Biochemist: The target is a STAS domain-containing protein from an unclassified Streptomyces.

Target sequence: MVSDGDHVVLRLAGEITSRNAKKVGERLREALDARPGVLEVDLGRVTYLSNDGGAAFFRALRAPRPHGALVTVTHASARARTTLTQLGLARLIDIRTDSDRDEL

Starting binder: QIDLRKLSLYLQEIKPGIYVIFDPDNNQFVVFDEKKDTVQLKPARVSLTPDGELIFEYEGETFKLRPLPQ

Here is the predicted structure of the unmutated complex.
Amino acid sequence: MVSDGDHVVLRLAGEITSRNAKKVGERLREALDARPGVLEVDLGRVTYLSNDGGAAFFRALRAPRPHGALVTVTHASARARTTLTQLGLARLIDIRTDSDRDEL
Amino acid sequence: QIDLRKLSLYLQEIKPGIYVIFDPDNNQFVVFDEKKDTVQLKPARVSLTPDGELIFEYEGETFKLRPLPQ
């Protein structure tokens, strides 16, 4: 059983590109530094994720995770999931779909 | 062949501010430059040393990547 303080949700919105990847990555890192057991990154309101927008994730993950925190990405569009997978991030984060979580 | 998908892979700093991870699913090295905020995808030609280390060649330089730091 995971305690309520052990699951943090970071909800992102809009576009994630080279123009804001540093800022988004710093938000991700700050959430990890709060030492969650699980950091859920909700991309449900993200309208576009470019390849260089993936730098946000690499910036957050280049340092060791506190206490081995699990990072899971939720509600990403199929296009965003493809981008994350093509950048190799599926080896570093758990990329979910809502239907896969409910079924399968 | 060794199943590279079974290796524990981490971002490894090969130079100050330059991080690399091997992505076996796409047969590539992913290079993150934190100073430039860039991500580069480089096709991999993977070699293993007799000790099981991965050899990464990038812009004429050779690096060894350790699959399971502890």
């Amino acid at each position: 059983m995971v305690s309520d303080g052990d699951h943090v949700v970071l909800r992102l919105a809009g576009e994630i590109t080279s123009r804001n990847a540093k800022k988004v990555g710093e938000r991700l890192r700050e959430a990890l530094d709060a030492r969650p057991g699980v950091l859920e990154v909700d991309l449900g309101r993200v309208t576009y994720l470019s390849n260089d927008g993936g730098a946000a994730f690499f910036r957050a993950l280049r340092a060791p995770r506190p206490h081995g925190a699990l990072v899971t990405v939720t509600h990403a569009s199929a296009r965003a999931r493809t981008t994350l997978t093509q950048l190799g991030l599926a080896r570093l984060i758990d990329i979910r779909t809502d239907s896969d979580r409910d079924e399968l | 062949q060794i199943d590279l998908r079974k290796l524990s892979l981490y971002l490894q700093e090969i130079k100050p501010g330059i991080y690399v991870i091997f992505d076996p699913d796409n047969n590539q090295f992913v290079v993150f430059d934190e100073k430039k905020d860039t991500v580069q995808l480089k096709p991999a030609r993977v070699s293993l040393t007799p000790d099981g280390e991965l050899i990464f060649e990038y812009e004429g330089e050779t690096f060894k990547l350790r699959p399971l730091p502890q």

All structures and effects on binding here are computed, and none is measured.

Round 1 is Y19Q+L41Y. The binder's Tyr19 rests against target Arg62, and its Leu41 against target Leu87. What happens?

Structural biologist: The variant ranks far lower, and the model cannot place it reliably. Losing the ring at 19 or crowding position 41 could be responsible.

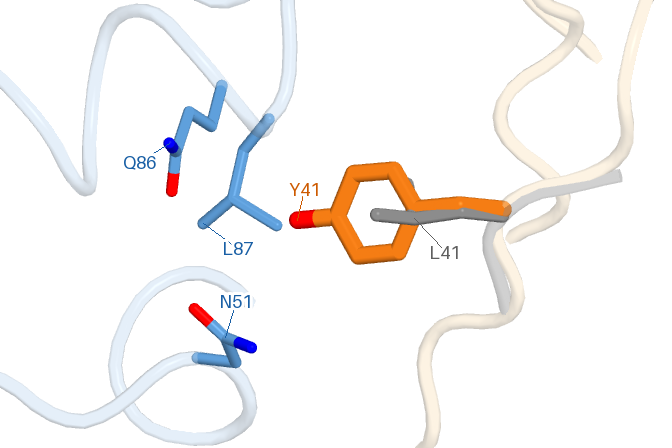
L41Y overlaid on the earlier pose near Asn51, Gln86 and Leu87, with the old side chain gray, the new one orange and target residues blue. Here and below, any dashes link polar atoms that lie close in one sampled model; the discussion ignores those that don't recur across predictions.

Biochemist: Round 2 is I21W+V39K. Binder Ile21 touches target Leu92, while Val39 meets the target's Ala55, Phe58 and Leu87.

Structural biologist: By the model, it is much less likely to bind, with no dependable pose. A bulky ring and a charge may both fit this nonpolar surface poorly.

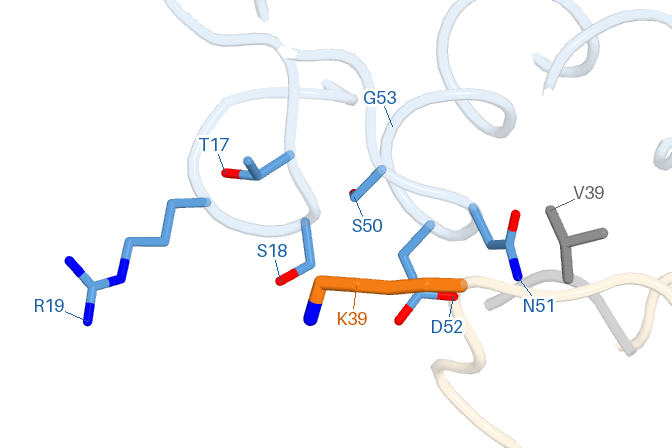
V39K overlaid on the earlier pose near target Ser18, Asn51 and Asp52.

Biochemist: What about D23S+F32H in round 3? Binder Asp23 hydrogen-bonds to the target's Gly88 backbone, and Phe32 lies against its Ala55, Phe58 and Arg59.

Structural biologist: That is predicted to be very damaging, and the docking becomes uncertain. Serine may not reach as far, and histidine is more polar than phenylalanine.

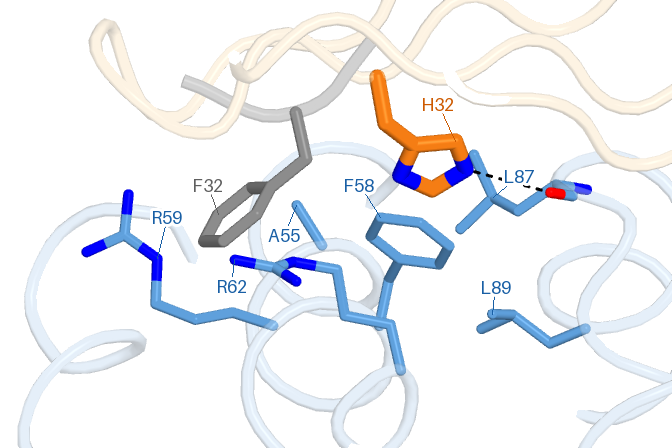
F32H beside target Ala55, Phe58 and Arg59.

Biochemist: Round 4 tries F32Y at that same patch, with R5K. Binder Arg5 has a backbone hydrogen bond with target Arg91.

Structural biologist: The pair is predicted to be tolerated, ranking about level. Lys5 keeps the bond and Tyr32 keeps the same neighbours, presumably because the six-membered ring survives. The starting design remains the running best.

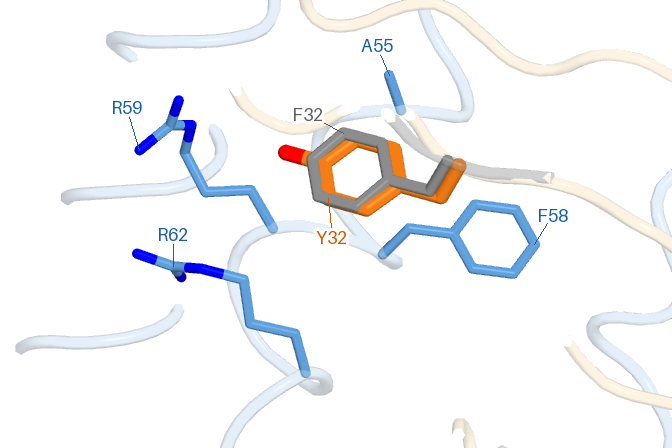
F32Y beside target Ala55, Phe58 and Arg59.

Biochemist: Round 5, Y19E+F32E, puts acids where binder rings contact target Arg62 and Arg59.

Structural biologist: The modelled interaction gets far weaker, leaving no trustworthy pose. Opposite charges probably cannot replace ring packing, especially beside target Phe58.

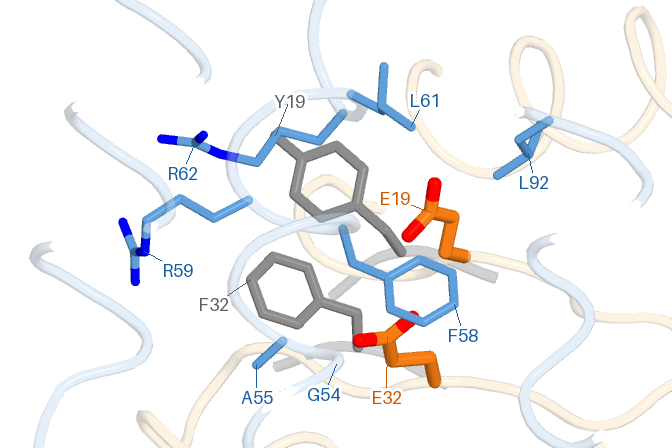
F32E and Y19E overlaid on the earlier pose near target Phe58, Arg59 and Arg62.

Biochemist: Round 6 is F32K+E34D. Next to Phe32's patch, binder Glu34 has a salt bridge with target Arg62 and a backbone hydrogen bond with target Arg59.

Structural biologist: It ranks far lower, and its placement is unresolved. Lysine would bring positive charge near the arginines, while aspartate may be too short for the bridge.

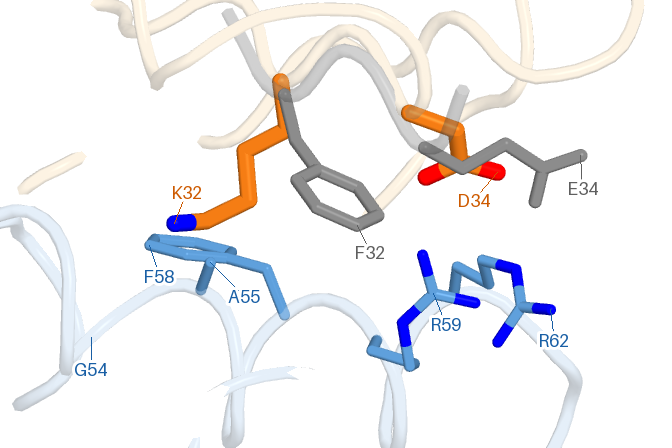
F32K and E34D overlaid on the earlier pose near target Phe58, Arg59 and Arg62.

Biochemist: Round 7, L9I+F32L, keeps position 32 hydrophobic. Binder Leu9 only grazes target Leu92.

Structural biologist: The model finds it less likely to bind. Ile9 now packs against target Leu92, but binder Ile21 loses that contact. Leu32 keeps the target's Ala55 and Phe58 but misses Arg59, suggesting that leucine covers less of the patch than a ring.

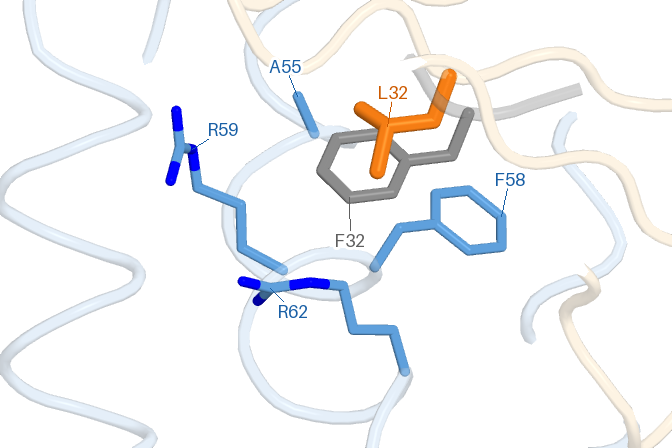
F32L beside target Ala55, Phe58 and Arg59.

Biochemist: Round 8 is I21F+F32P, changing the binder's contacts with target Leu92 and the Phe58 patch.

Structural biologist: The predicted damage is severe, and no convincing complex emerges. Proline lacks the backbone NH used in strand pairing, and phenylalanine may crowd position 21.

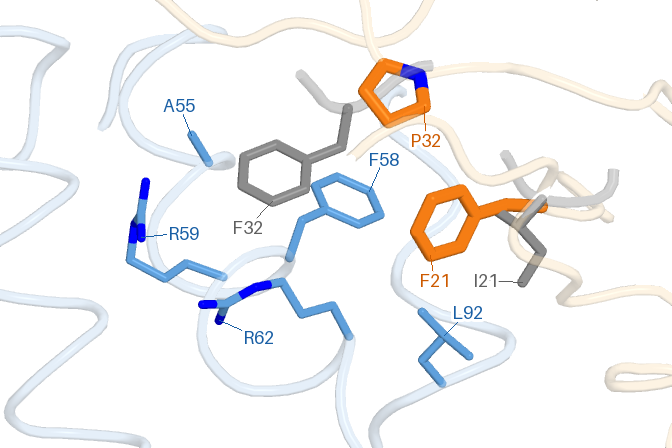
F32P and I21F overlaid on the earlier pose near target Phe58, Arg59 and Leu92.

Biochemist: And Y19F+N26S in round 9? Binder Tyr19 leans on target Arg62, and Asn26 hydrogen-bonds to the target's Thr85 backbone.

Structural biologist: The modelled interaction weakens. Phe19 still meets Arg62, but Ser26 has no lasting contact, and binder Arg5 and Gln28 lose their hydrogen bonds too. The shorter serine may loosen this edge, though its effect is not isolated.

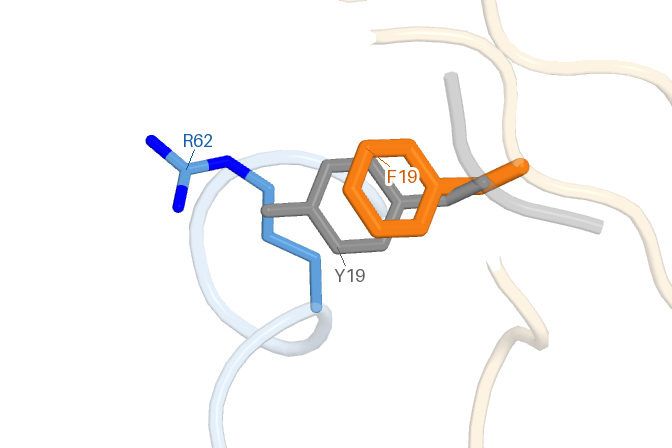
Y19F beside target Arg62.

Biochemist: Round 10 is D23T+D37T. Binder Asp23 bonds to target Gly88, while Asp37 touches target Lys22 and forms a salt bridge with target Arg59.

Structural biologist: This ranks far lower, with no reliable arrangement of the chains. Removing two acids plausibly costs attraction to a basic surface.

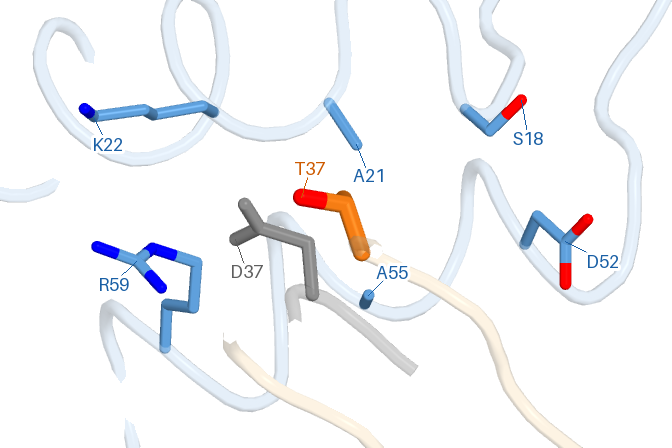
D37T near target Lys22, Ala55 and Arg59.

Biochemist: Round 11, F32A+E34Q, alters the binder's ring on target Phe58 and its salt bridge to target Arg62.

Structural biologist: Binding is far less likely, by the model, and the pose is doubtful. Alanine would leave a gap, and glutamine cannot supply the charge.

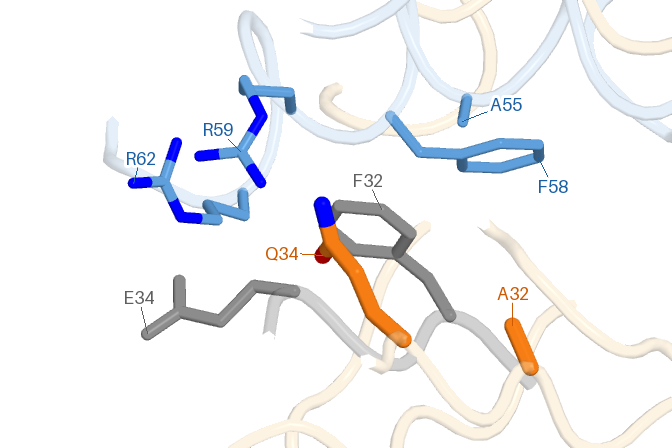
F32A and E34Q overlaid on the earlier pose near target Phe58, Arg59 and Arg62.

Biochemist: Round 12 combines R5K, at target Arg91, with I21L, where the binder touches target Leu92.

Structural biologist: It ranks higher and becomes the running best. Lys5 only brushes Arg91, while Leu21 reaches the target's Phe58 and Gly88 as well as Leu92. Leucine's shape probably fits better, since the round 4 pair containing R5K gave no gain.

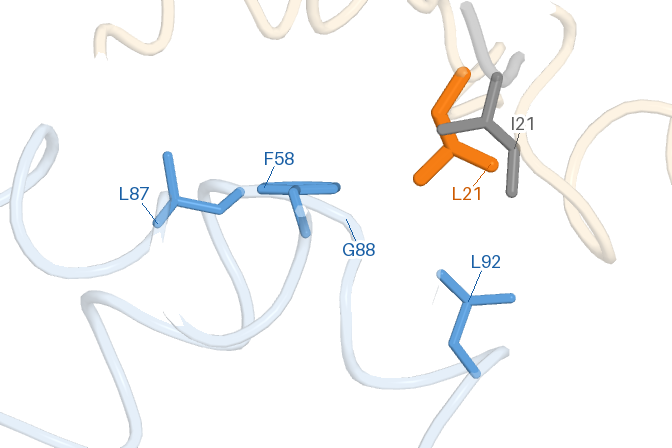
I21L among target Phe58, Gly88 and Leu92.

Biochemist: Round 13 adds K42I+V46Y. Neither binder residue has a persistent target contact.

Structural biologist: The pair is predicted to be advantageous and is carried forward. Neither new residue engages the target, and binder Leu21 loses target Phe58, so the contacts do not explain the gain.

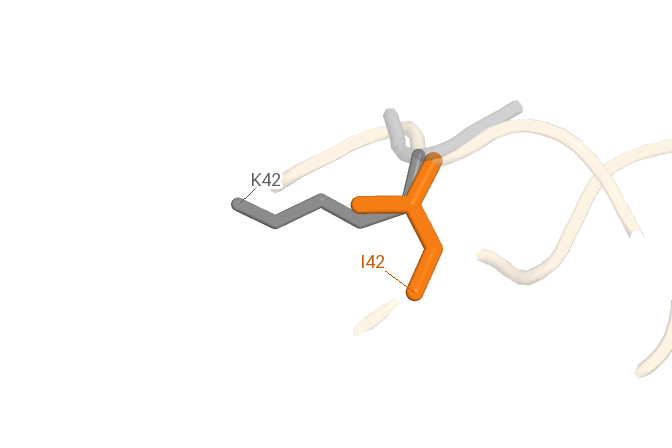
K42I, with no target residue close enough to draw.

Biochemist: Round 14 is Q28E+L41R. Binder Gln28 hydrogen-bonds to the target's Gln86 backbone, and Leu41 sits on target Leu87.

Structural biologist: The modelled interaction is much weaker. Arg41 bonds to Gln86 instead of packing on Leu87, Glu28 has no steady partner, and binder Asp23 and Asn26 lose their hydrogen bonds. Two new charges may unsettle this edge.

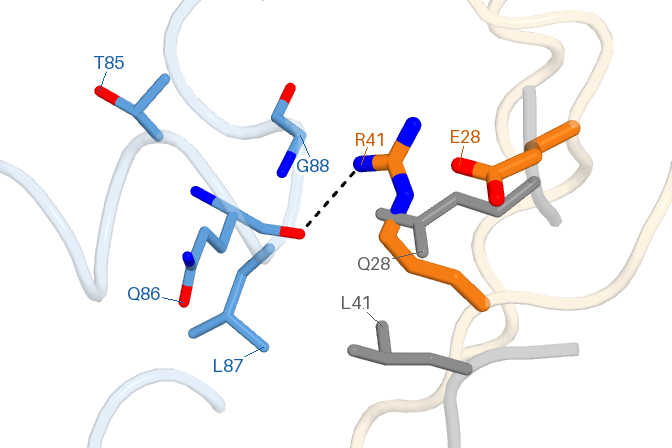
L41R and Q28E near target Thr85, Gln86 and Leu87.

Biochemist: Round 15 is K5S+Q28M. Binder Lys5 lies near the like-charged target Arg91, and Gln28 has its bond to target Gln86.

Structural biologist: Its rank is about unchanged, so the running best stands. Ser5 hardly reaches Arg91, and binder positions 23, 26 and 28 lose their hydrogen bonds. Less repulsion and new packing by binder Leu21, Pro24 and Val30 may compensate.

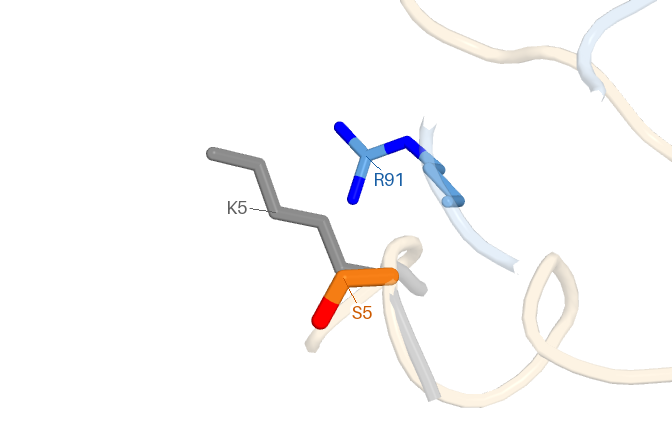
K5S near target Arg91.

Biochemist: Round 16 is Y19W+D25W. Binder Tyr19 contacts target Arg62, and Asp25 has a salt bridge with target Arg91.

Structural biologist: The modelled interaction gets stronger, making this the running best. Trp19 lies against Arg62 and Trp25 against Arg91, although binder Asp23 loses its hydrogen bond. Broad indole rings suit arginine's flat, charged end, a plausible explanation, but neither substitution is tested alone.

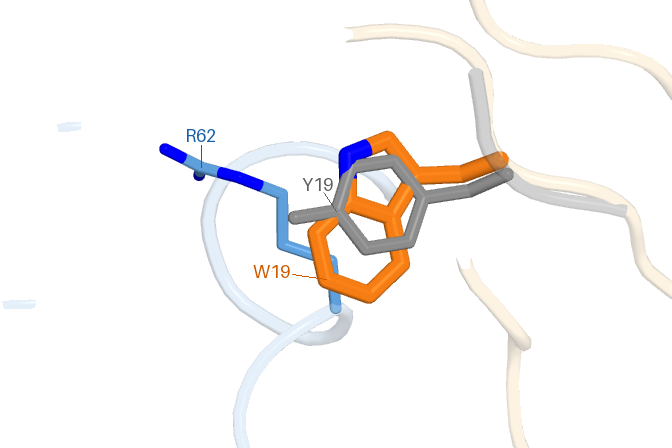
Y19W beside target Arg62.

Biochemist: Round 17 is F32D+E34L. Binder Phe32 still covers the target's Phe58 patch, and Glu34 pairs with target Arg62.

Structural biologist: The variant is predicted to be highly damaging, with no settled pose. It probably puts charge where packing is needed while removing a useful salt bridge.

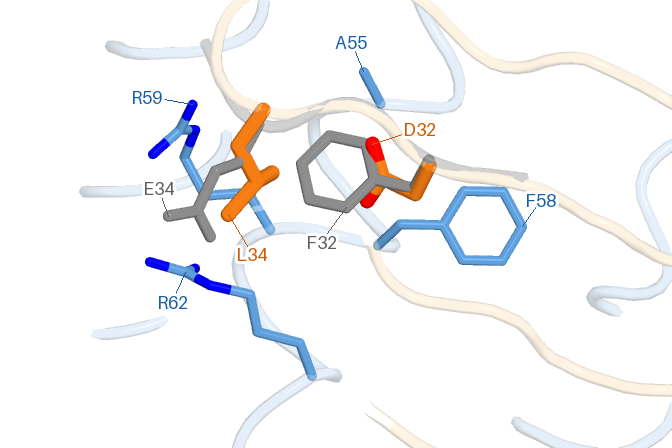
F32D and E34L overlaid on the earlier pose near target Phe58, Arg59 and Arg62.

Biochemist: Round 18 is Y10D+L41F. Binder Tyr10 skims target Leu92, and Leu41 contacts target Leu87.

Structural biologist: It ranks far lower. Asp10 forms a salt bridge with target Arg65 and Phe41 meets the target's Asn51 and Leu87, but binder Asn26 loses its hydrogen bond. The added contacts don't explain the drop, though Tyr10 might support the binder's fold.

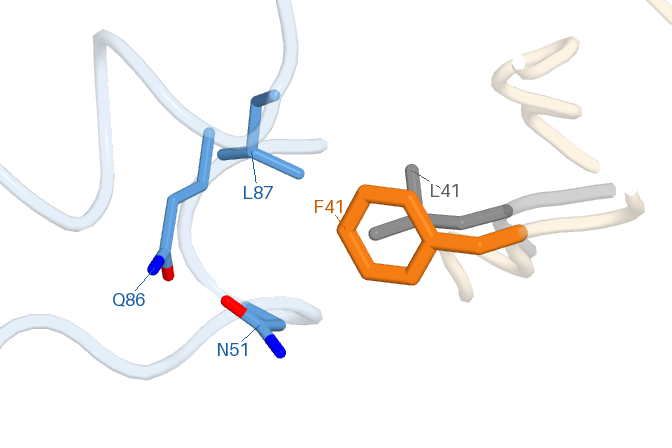
L41F near target Asn51, Gln86 and Leu87.

Biochemist: Which design is best overall?

Structural biologist: The one from round 16, carrying R5K+Y19W+I21L+D25W+K42I+V46Y. It ranks far above the start, with a confidently predicted interface.

Final binder: QIDLKKLSLYLQEIKPGIWVLFDPWNNQFVVFDEKKDTVQLIPARYSLTPDGELIFEYEGETFKLRPLPQ

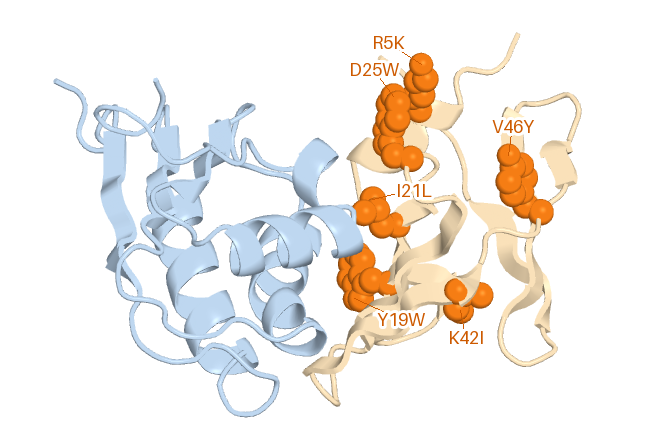
The final complex, with the target pale blue, the binder pale orange and side chains that differ from the start as orange spheres.

Biochemist: What does this target want from a binder?

Structural biologist: The predictions favor hydrophobic strands covering the target's Ala55, Phe58, Leu87 and Leu92. On the binder, that means phenylalanine or tyrosine at 32, leucine at 21 and 41, and valine at 30 and 39.

Around that core, they favor tryptophans at binder positions 19 and 25 against target Arg62 and Arg91, and acids at 34 and 37 paired with target Arg62 and Arg59. Binder Asn26 and Gln28 bond to the target backbone, though these bonds appear replaceable.

Avoid charged, small or proline residues at binder position 32, aromatic rings at 21 and 41, charges at 39 and 41, and loss of the acids at 23, 34 and 37. Since every round pairs two substitutions, these preferences remain inferences.